User: What surface does this nanobody cover on its target, a glycosyltransferase from Escherichia coli?

Target, possibly one domain of the protein: MNKITAIIVTFNPDLTIFGEILERIASQVDSVLLVDNASDNAALLSKTIMLRENVSPVFLDDNIGLAAAQNLAISKIIDKTNFIILFDQDSLIQDNLIKSLLDDAKKYTKKRRIAGSNWPIFLRPQHYVYLPCYYLLRPIY

Starting nanobody: QVQLQESGGGLVQPGGSLRLSCAASGTTIKDSVLGWYRQAPGKERELVASILTPSQTYYAESVEGRFTISRDNVKNTLYLQMNSLKPEDTAMYYCRDQTTRSWGQGTQVTVSS

Folding the sequences together gives this model.
């Protein structure tokens, strides 16, 4: 089984839409690691994440910035997953996006195992928008 | 293997108090997001209270002011102090470690005359 872990870093997410964003991601992956960068609305955010069984949260004491939070999340799961995919907190994805990315990535996994190590492949969607063209200027890289 | 063991449930009269405990093994709860859920007969399981790192808490509106969630990192145990209990608090109460995605087996709380 190829395990897929999504990483989401949050800081003051819009809770009127975040529930749907998280559901769309969580339903397409094996687990979500959510790192909250000391949001003011963390208590209400926790209600949203506690409704999803495959979401594992980390709530930070201070906002350490996006890159540091992503690196922290990666370090927690890099040896426990086959695929890592990073999302912004406002990335409403299509229903089949992650399956499509996974299918493409599987064609290349044989080369990464020649040395006998199993490092995860980072999936980077070029297109993750609720609306099509406008959001192509906001890639999740 | 992570295990969560609830205790402290029982039969209590309206207005009474109970303290639920959830002892964890196979994990350290210090940095986990933890919660108490309950399921009344014929109803869906609902979140009652949660505790975040470092110490932020959330309570369902129906229990705010009456229930207090806390943890003891030395004993690796989560607590729910339940005061001013009402018949509508009758339910099976479950401990949840959201970070490890682990559930306890539940402990019954019955509030009746």
């Amino acid at each position: 089984m190829n395990k897929i872990t999504a990483i989401i870093v949050t800081f003051n997410p819009d809770l009127t839409i975040f529930g749907e964003i998280l559901e769309r991601i969580a339903s397409q992956v094996d687990s979500v690691l959510l790192v909250d960068n000391a949001s003011d609305n963390a208590a209400l955010l926790s209600k949203t994440i506690m409704l999803r069984e495959n979401v594992s949260p980390v709530f930070l004491d201070d906002n350490i910035g996006l890159a540091a939070a992503q690196n922290l999340a990666i370090s927690k799961i890099i040896d426990k997953t086959n695929f890592i995919i990073l999302f912004d907190q406002d990335s409403l994805i299509q229903d089949n996006l992650i399956k499509s990315l996974l299918d493409d990535a599987k064609k290349y996994t044989k080369k990464r195992r020649i040395a006998g190590s199993n490092w995860p492949i980072f999936l980077r969607p070029q297109h993750y928008v609720y609306l099509p063209c406008y959001y192509l200027l906001r890639p999740i890289y | 293997q992570v295990q969560l063991q609830e205790s402290g449930g029982g039969l209590v009269q309206p207005g009474g108090s109970l303290r639920l405990s959830c002892a964890a093994s196979g994990t350290t709860i210090k940095d986990s997001v933890l919660g108490w859920y309950r399921q009344a007969p014929g109803k869906e399981r609902e979140l009652v209270a949660s505790i975040l790192t470092p110490s932020q808490t959330y309570y369902a509106e129906s229990v705010e002011g009456r229930f207090t969630i806390s943890r003891d990192n030395v004993k690796n145990t989560l607590y729910l102090q339940m005061n001013s209990l009402k018949p509508e608090d009758t339910a099976m109460y479950y401990c949840r470690d959201q970070t490890t995605r682990s559930w306890g087996q539940g402990t019954q709380v019955t509030v009746s005359s």

Advisor: The modelled site spans one side of a helix, the loop after it, and a strand leading into another loop. It offers hydrophobic side chains, exposed backbone and several charges. The structures are computed, and every effect on binding is a judgement drawn from a prediction of the interface, with nothing measured. Residues are numbered sequentially along each chain, without an antibody numbering scheme.

User: Call the best design so far the template. Could T53N with R101G give the starting binder a tighter hold?

Advisor: Yes, a far tighter predicted hold. The start has no reliable pose, whereas this variant settles onto the target. N53, in the binder's CDR2 loop, hydrogen bonds to the backbone of target F59, while G101 in CDR3 makes no lasting contact. Asparagine's longer reach may help, as may removing a bulky charged arginine, but their effects can't be separated. Both swaps enter the template.

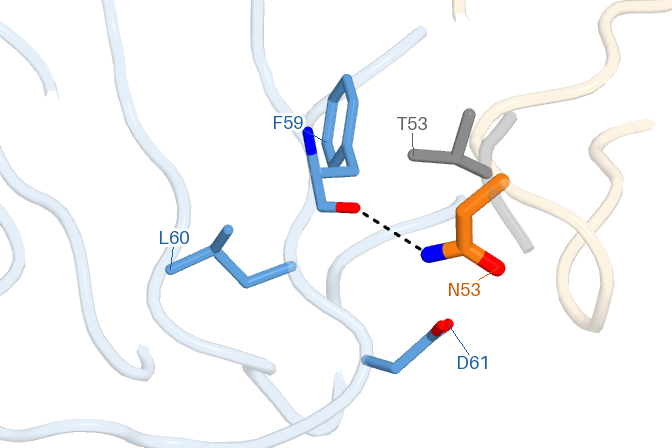
T53N is shown with the old side chain gray, the new one orange, and target F59, L60 and D61 blue. Here and below, any dashes link polar atoms that lie close in one sampled model; a bond that most other predictions lack is treated as absent in the text.

User: Is the L52I variant a better binder than the template?

Advisor: No, it is predicted to be poorer, and it is dropped. In CDR2, leucine rests against target S46 and F59. Isoleucine keeps both and adds A42, but other contacts shift. Binder Y58 trades target A43 for L44 and a hydrogen bond to K47, and binder S50 meets target M50. Binder Y37 loses target L51, and binder N53 loses its backbone bond. Branching nearer the main chain may nudge the interface out of register.

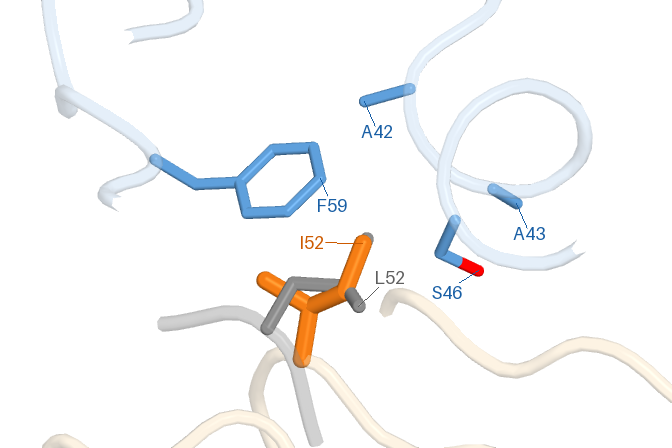
L52I is shown with target A42, A43, S46 and F59.

User: True or false: S55A changes binding very little.

Advisor: False; predicted binding deteriorates sharply. S55 in CDR2 only grazes target D61, yet the alanine variant has no dependable pose. The hydroxyl may suit that acidic neighbour or support the loop's shape, though so light a contact hardly explains the loss. Serine stays.

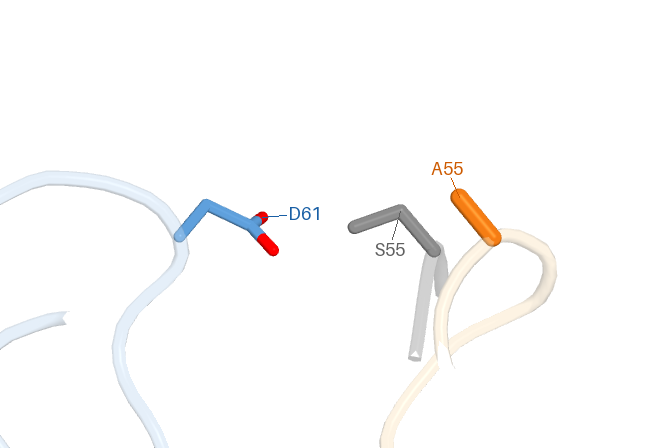
The S55A variant is laid onto the earlier pose beside target D61.

User: Could L52F with Q98F tighten the hold?

Advisor: No, the modelled hold is far looser, so neither is kept. Binder L52 lies against target S46 and F59. Q98 in CDR3 touches target M50 and P57 and hydrogen bonds to the backbone of target R52 and V55. With two phenylalanines, no clear pose emerges. Either ring could be too bulky.

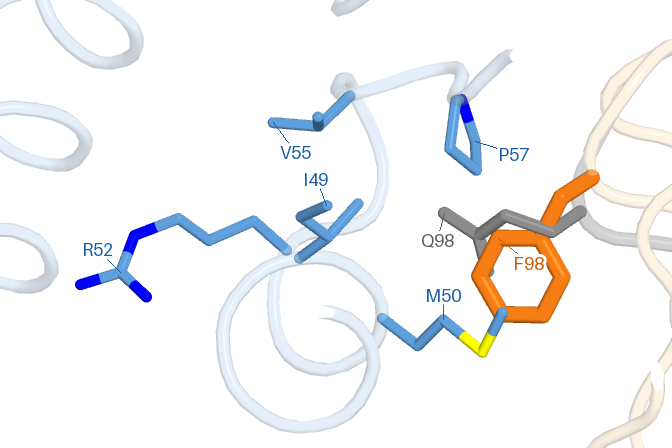
Q98F is shown with target I49, M50, R52, V55 and P57.

User: Does G35A with L52I make a better binder?

Advisor: No, a much poorer one in the prediction. G35 in CDR1 brushes target M50, and binder L52 meets target S46 and F59, but this variant cannot be placed reliably. L52I alone does less harm, which suggests that even a methyl group at 35 adds to the damage. The template stands.

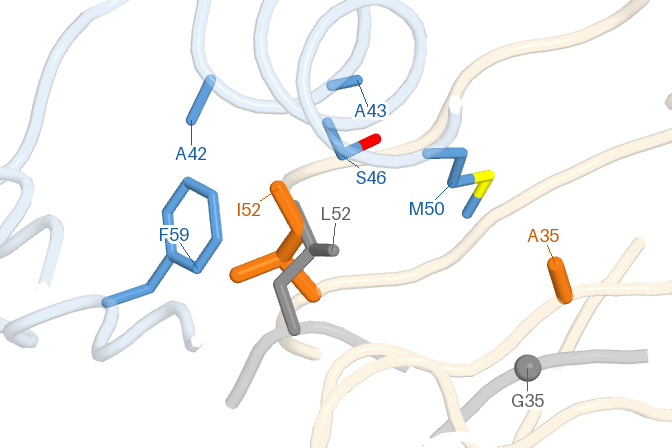
L52I and G35A are shown with target A42, A43, S46, M50 and F59.

User: True or false: N53D makes little difference to binding.

Advisor: False; computed binding weakens. Binder N53 bonds to the backbone of target F59, whereas aspartate finds no consistent partner and the pose changes. Aspartate has a similar shape but lacks the amide's hydrogen bond donor, and target D61 may repel its charge. Asparagine stays.

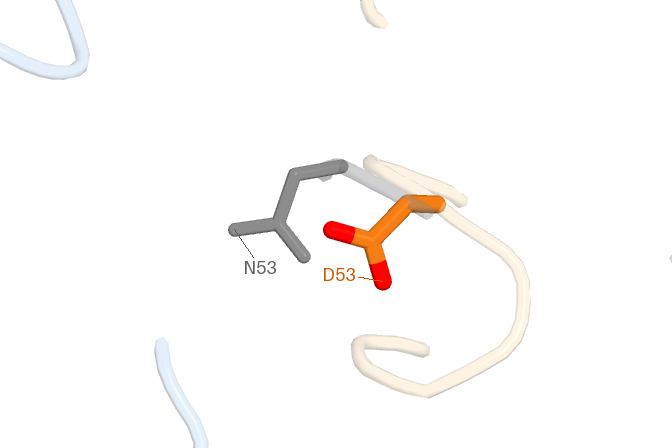
N53D is shown with the old binder laid onto the new pose and no target residue near enough to draw.

User: Could G35E strengthen the binder's grip?

Advisor: No, the expected grip is far weaker. Glycine's faint contact with target M50 gives way to a complex with no settled pose. There is probably little room for a long, charged side chain beside that methionine, and the swap is discarded.

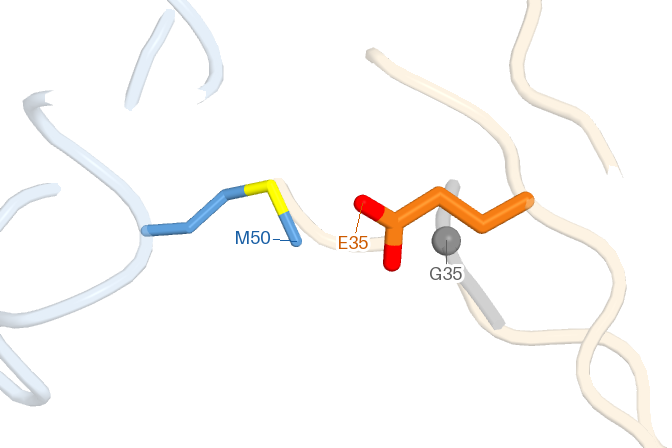
G35E is shown beside target M50.

User: Is the Q98L variant better than the template?

Advisor: Yes, it is predicted to bind better. Leucine gives up glutamine's hydrogen bonds to the backbone of target R52 and V55 but still sits against M50 and P57, and binder S50 now touches M50 too. Methionine and proline make a nonpolar surface, so leucine plausibly suits it better than an amide, which must shed water to form its bonds. This variant becomes the template.

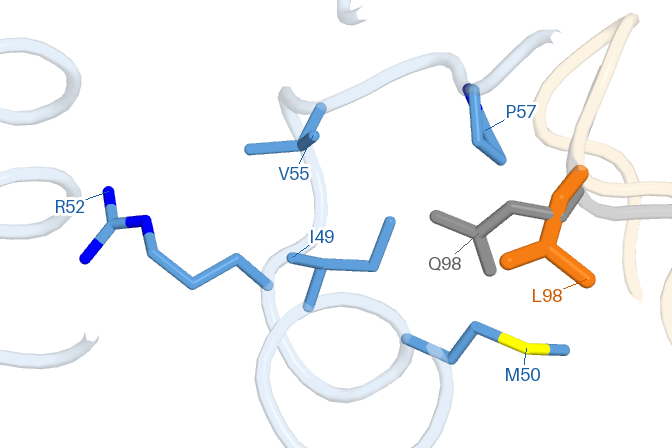
Q98L is shown with target I49, M50, R52, V55 and P57.

User: True or false: L34R with G35Y leaves binding much the same.

Advisor: False; modelled binding falls steeply, and both are dropped. The original CDR1 residues only skim target M50, and the variant has no trustworthy pose. Position 34 usually points into a nanobody's core, where arginine would be disruptive, and tyrosine may crowd position 35. Either could be responsible.

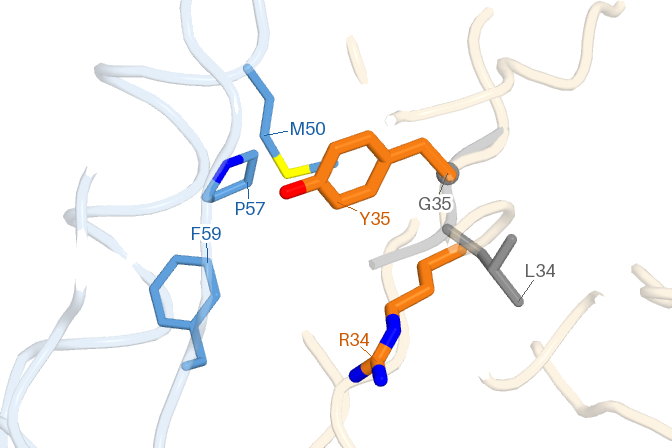
The variant with G35Y and L34R is laid onto the earlier pose near target M50, P57 and F59.

User: Could P54T with L98I give a tighter hold?

Advisor: No, a far looser one is predicted. P54 in CDR2 lightly meets target D61, and binder L98 covers target M50 and P57. After the swaps, the binder's placement is uncertain. Losing proline may relax CDR2, or isoleucine may fit poorly, but this pair cannot tell us which. Neither carries forward.

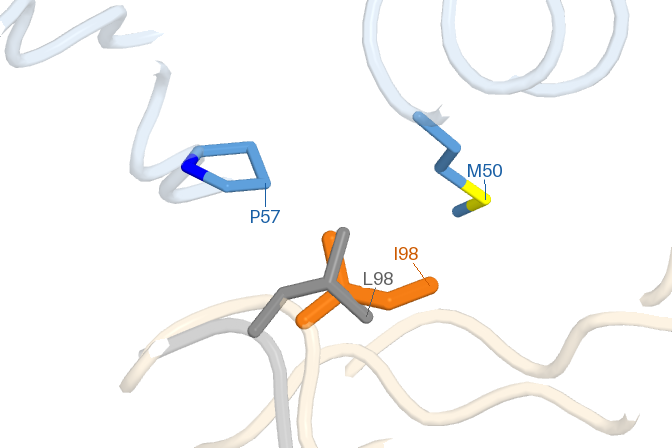
L98I is shown with target M50 and P57.

User: Does Y58F with T99M improve on the template?

Advisor: No, it is computed to bind much worse and is set aside. Y58 in CDR2 leans on target A43 and K47, while T99 in CDR3 just reaches target S56 and P57. The variant lacks a convincing pose. Each swap removes a hydroxyl, but the contacts don't reveal which change matters.

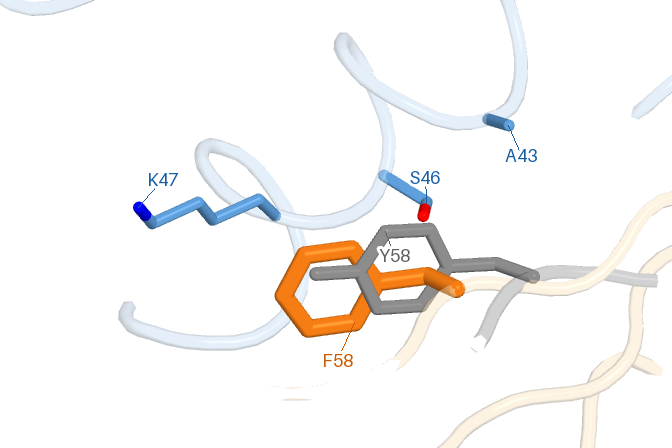
Y58F is shown with target A43, S46 and K47.

User: True or false: G101L hardly affects binding.

Advisor: False; predicted binding improves. Where glycine has no stable contact, leucine lies against target N54 and S56. Two hydrogen bonds also appear, from binder N53 to target D61 and from the backbone of binder L98 to target S56. Leucine may fill out the edge of the interface and steady CDR3 along the strand. It joins the template.

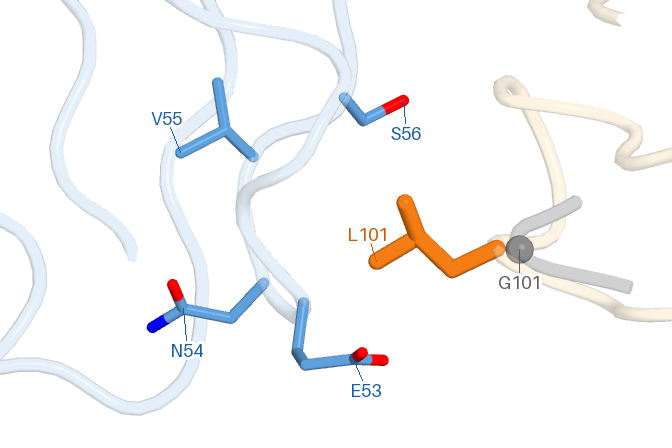
G101L is shown with target E53, N54, V55 and S56.

User: Could L98I on its own tighten the hold?

Advisor: No, the computed hold is far looser. Isoleucine still touches target M50 and P57, but its backbone bond to target S56 is missing. Binder Y37 stops packing against target M50 and L51, and binder N53 loses its bond to target D61, although binder T99 gains one to the backbone of target P57. Both side chains are hydrophobic and equal in size, so shape is the likely cause. Leucine stays.

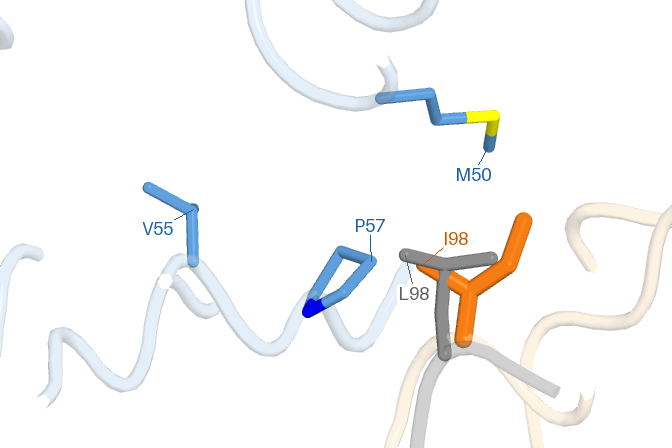
L98I is shown with target M50, V55 and P57.

User: Is the P54K variant a better binder?

Advisor: No, it is predicted to be on par with the template, which keeps proline. Lysine, like proline, only brushes target D61 and forms no salt bridge. Binder N53 exchanges its hydrogen bond to D61 for simple packing. A positive charge near an acid need not help, perhaps because both remain surrounded by water.

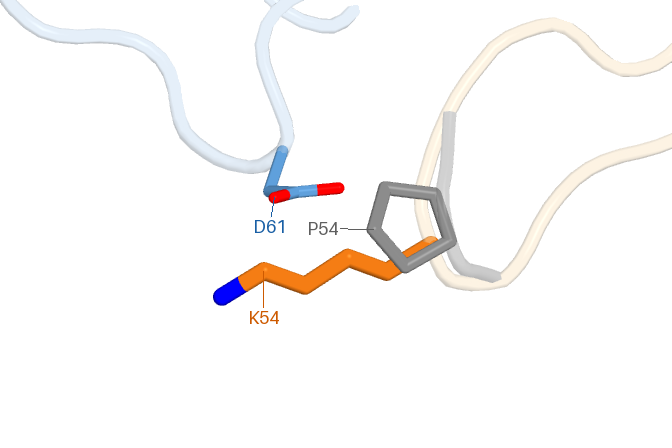
P54K is shown beside target D61.

User: True or false: L101K changes binding very little.

Advisor: False; expected binding deteriorates greatly, and the swap is dropped. Lysine retains leucine's contact with target N54 but loses S56. Hydrogen bonds also disappear between binder N53 and target D61, binder R96 and the target R52 backbone, and the binder L98 backbone and target S56. A flexible, charged side chain seems to brace CDR3 less well.

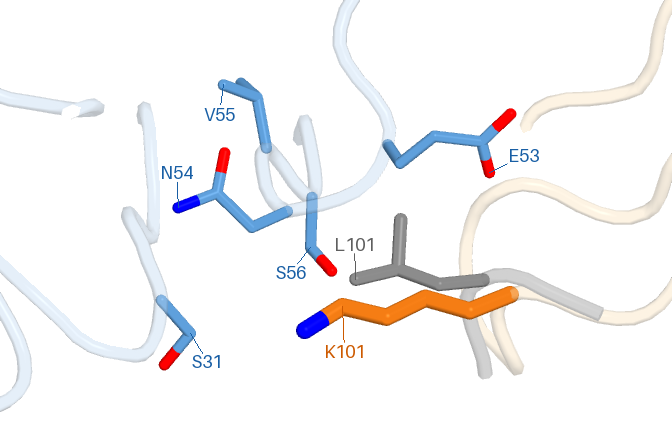
L101K is shown with target S31, E53, N54, V55 and S56.

User: Could L101H give a firmer hold?

Advisor: No, the predicted hold is far weaker. Histidine touches target N54 and S56 as leucine does, adds V55, and hydrogen bonds to target S56 and the E53 backbone. Binder N53 loses its bond to target D61, but that also happens with P54K at no evident cost, so the contacts don't explain the drop. Burying a polar ring may cost more than its bonds repay. Leucine stays.

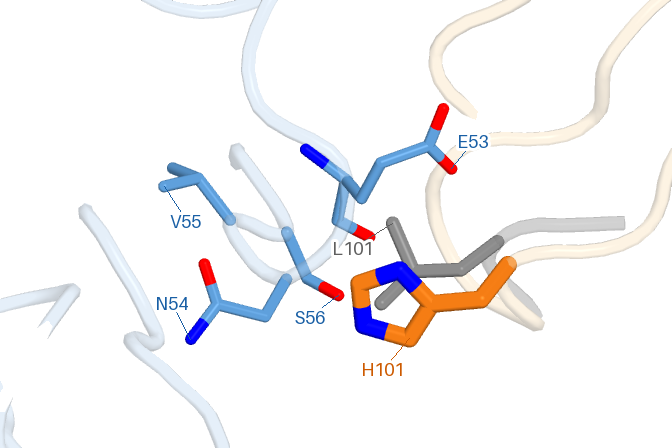
L101H is shown with target E53, N54, V55 and S56.

User: Which design comes out best overall?

Advisor: The one carrying T53N, Q98L and R101L, the last reached by way of glycine. It has a confidently modelled interface and is predicted to bind far better than the start.

Its sequence is: QVQLQESGGGLVQPGGSLRLSCAASGTTIKDSVLGWYRQAPGKERELVASILNPSQTYYAESVEGRFTISRDNVKNTLYLQMNSLKPEDTAMYYCRDLTTLSWGQGTQVTVSS

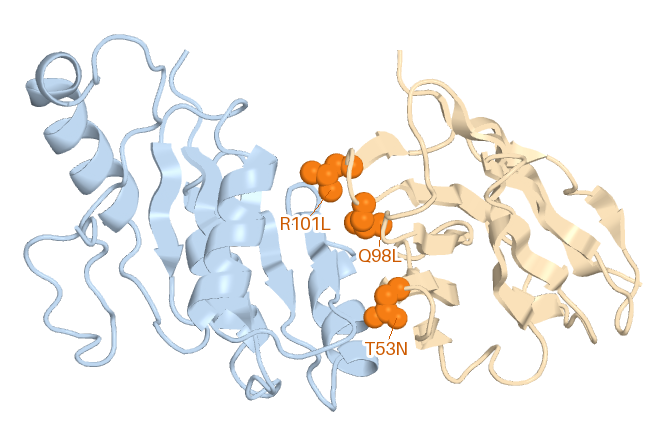
The whole final complex is shown with the target pale blue, the binder pale orange, and side chains that differ from the start as orange spheres.

User: What does this target want from a binder?

Advisor: The predictions favor a hydrophobic centre over target M50, P57 and F59. Binder V33, Y37, L47, S50 and L98 gather around M50, while binder L52 spans the helix and F59, and binder Y58 rests on target A43 and K47.

Polar contacts flank that centre. At one end, binder N53 bonds to the target F59 backbone and joins binder S55 in bonding to target D61, so a neutral amide and a small hydroxyl are favored there. At the other, binder R96 bonds to the backbone of target M50, R52 and E53 and forms a salt bridge with E53, which also accepts a hydrogen bond from binder W103. No swap tests R96 or W103.

The predictions also favor leucine at binder positions 52, 98 and 101 and glycine at 35, while 54 tolerates lysine. They argue against isoleucine at 52 or 98, an acid at 53, alanine at 55, added bulk at 35, and lysine or histidine at 101. At 98 and 101, a nonpolar side chain of suitable shape is favored even over one that makes more hydrogen bonds.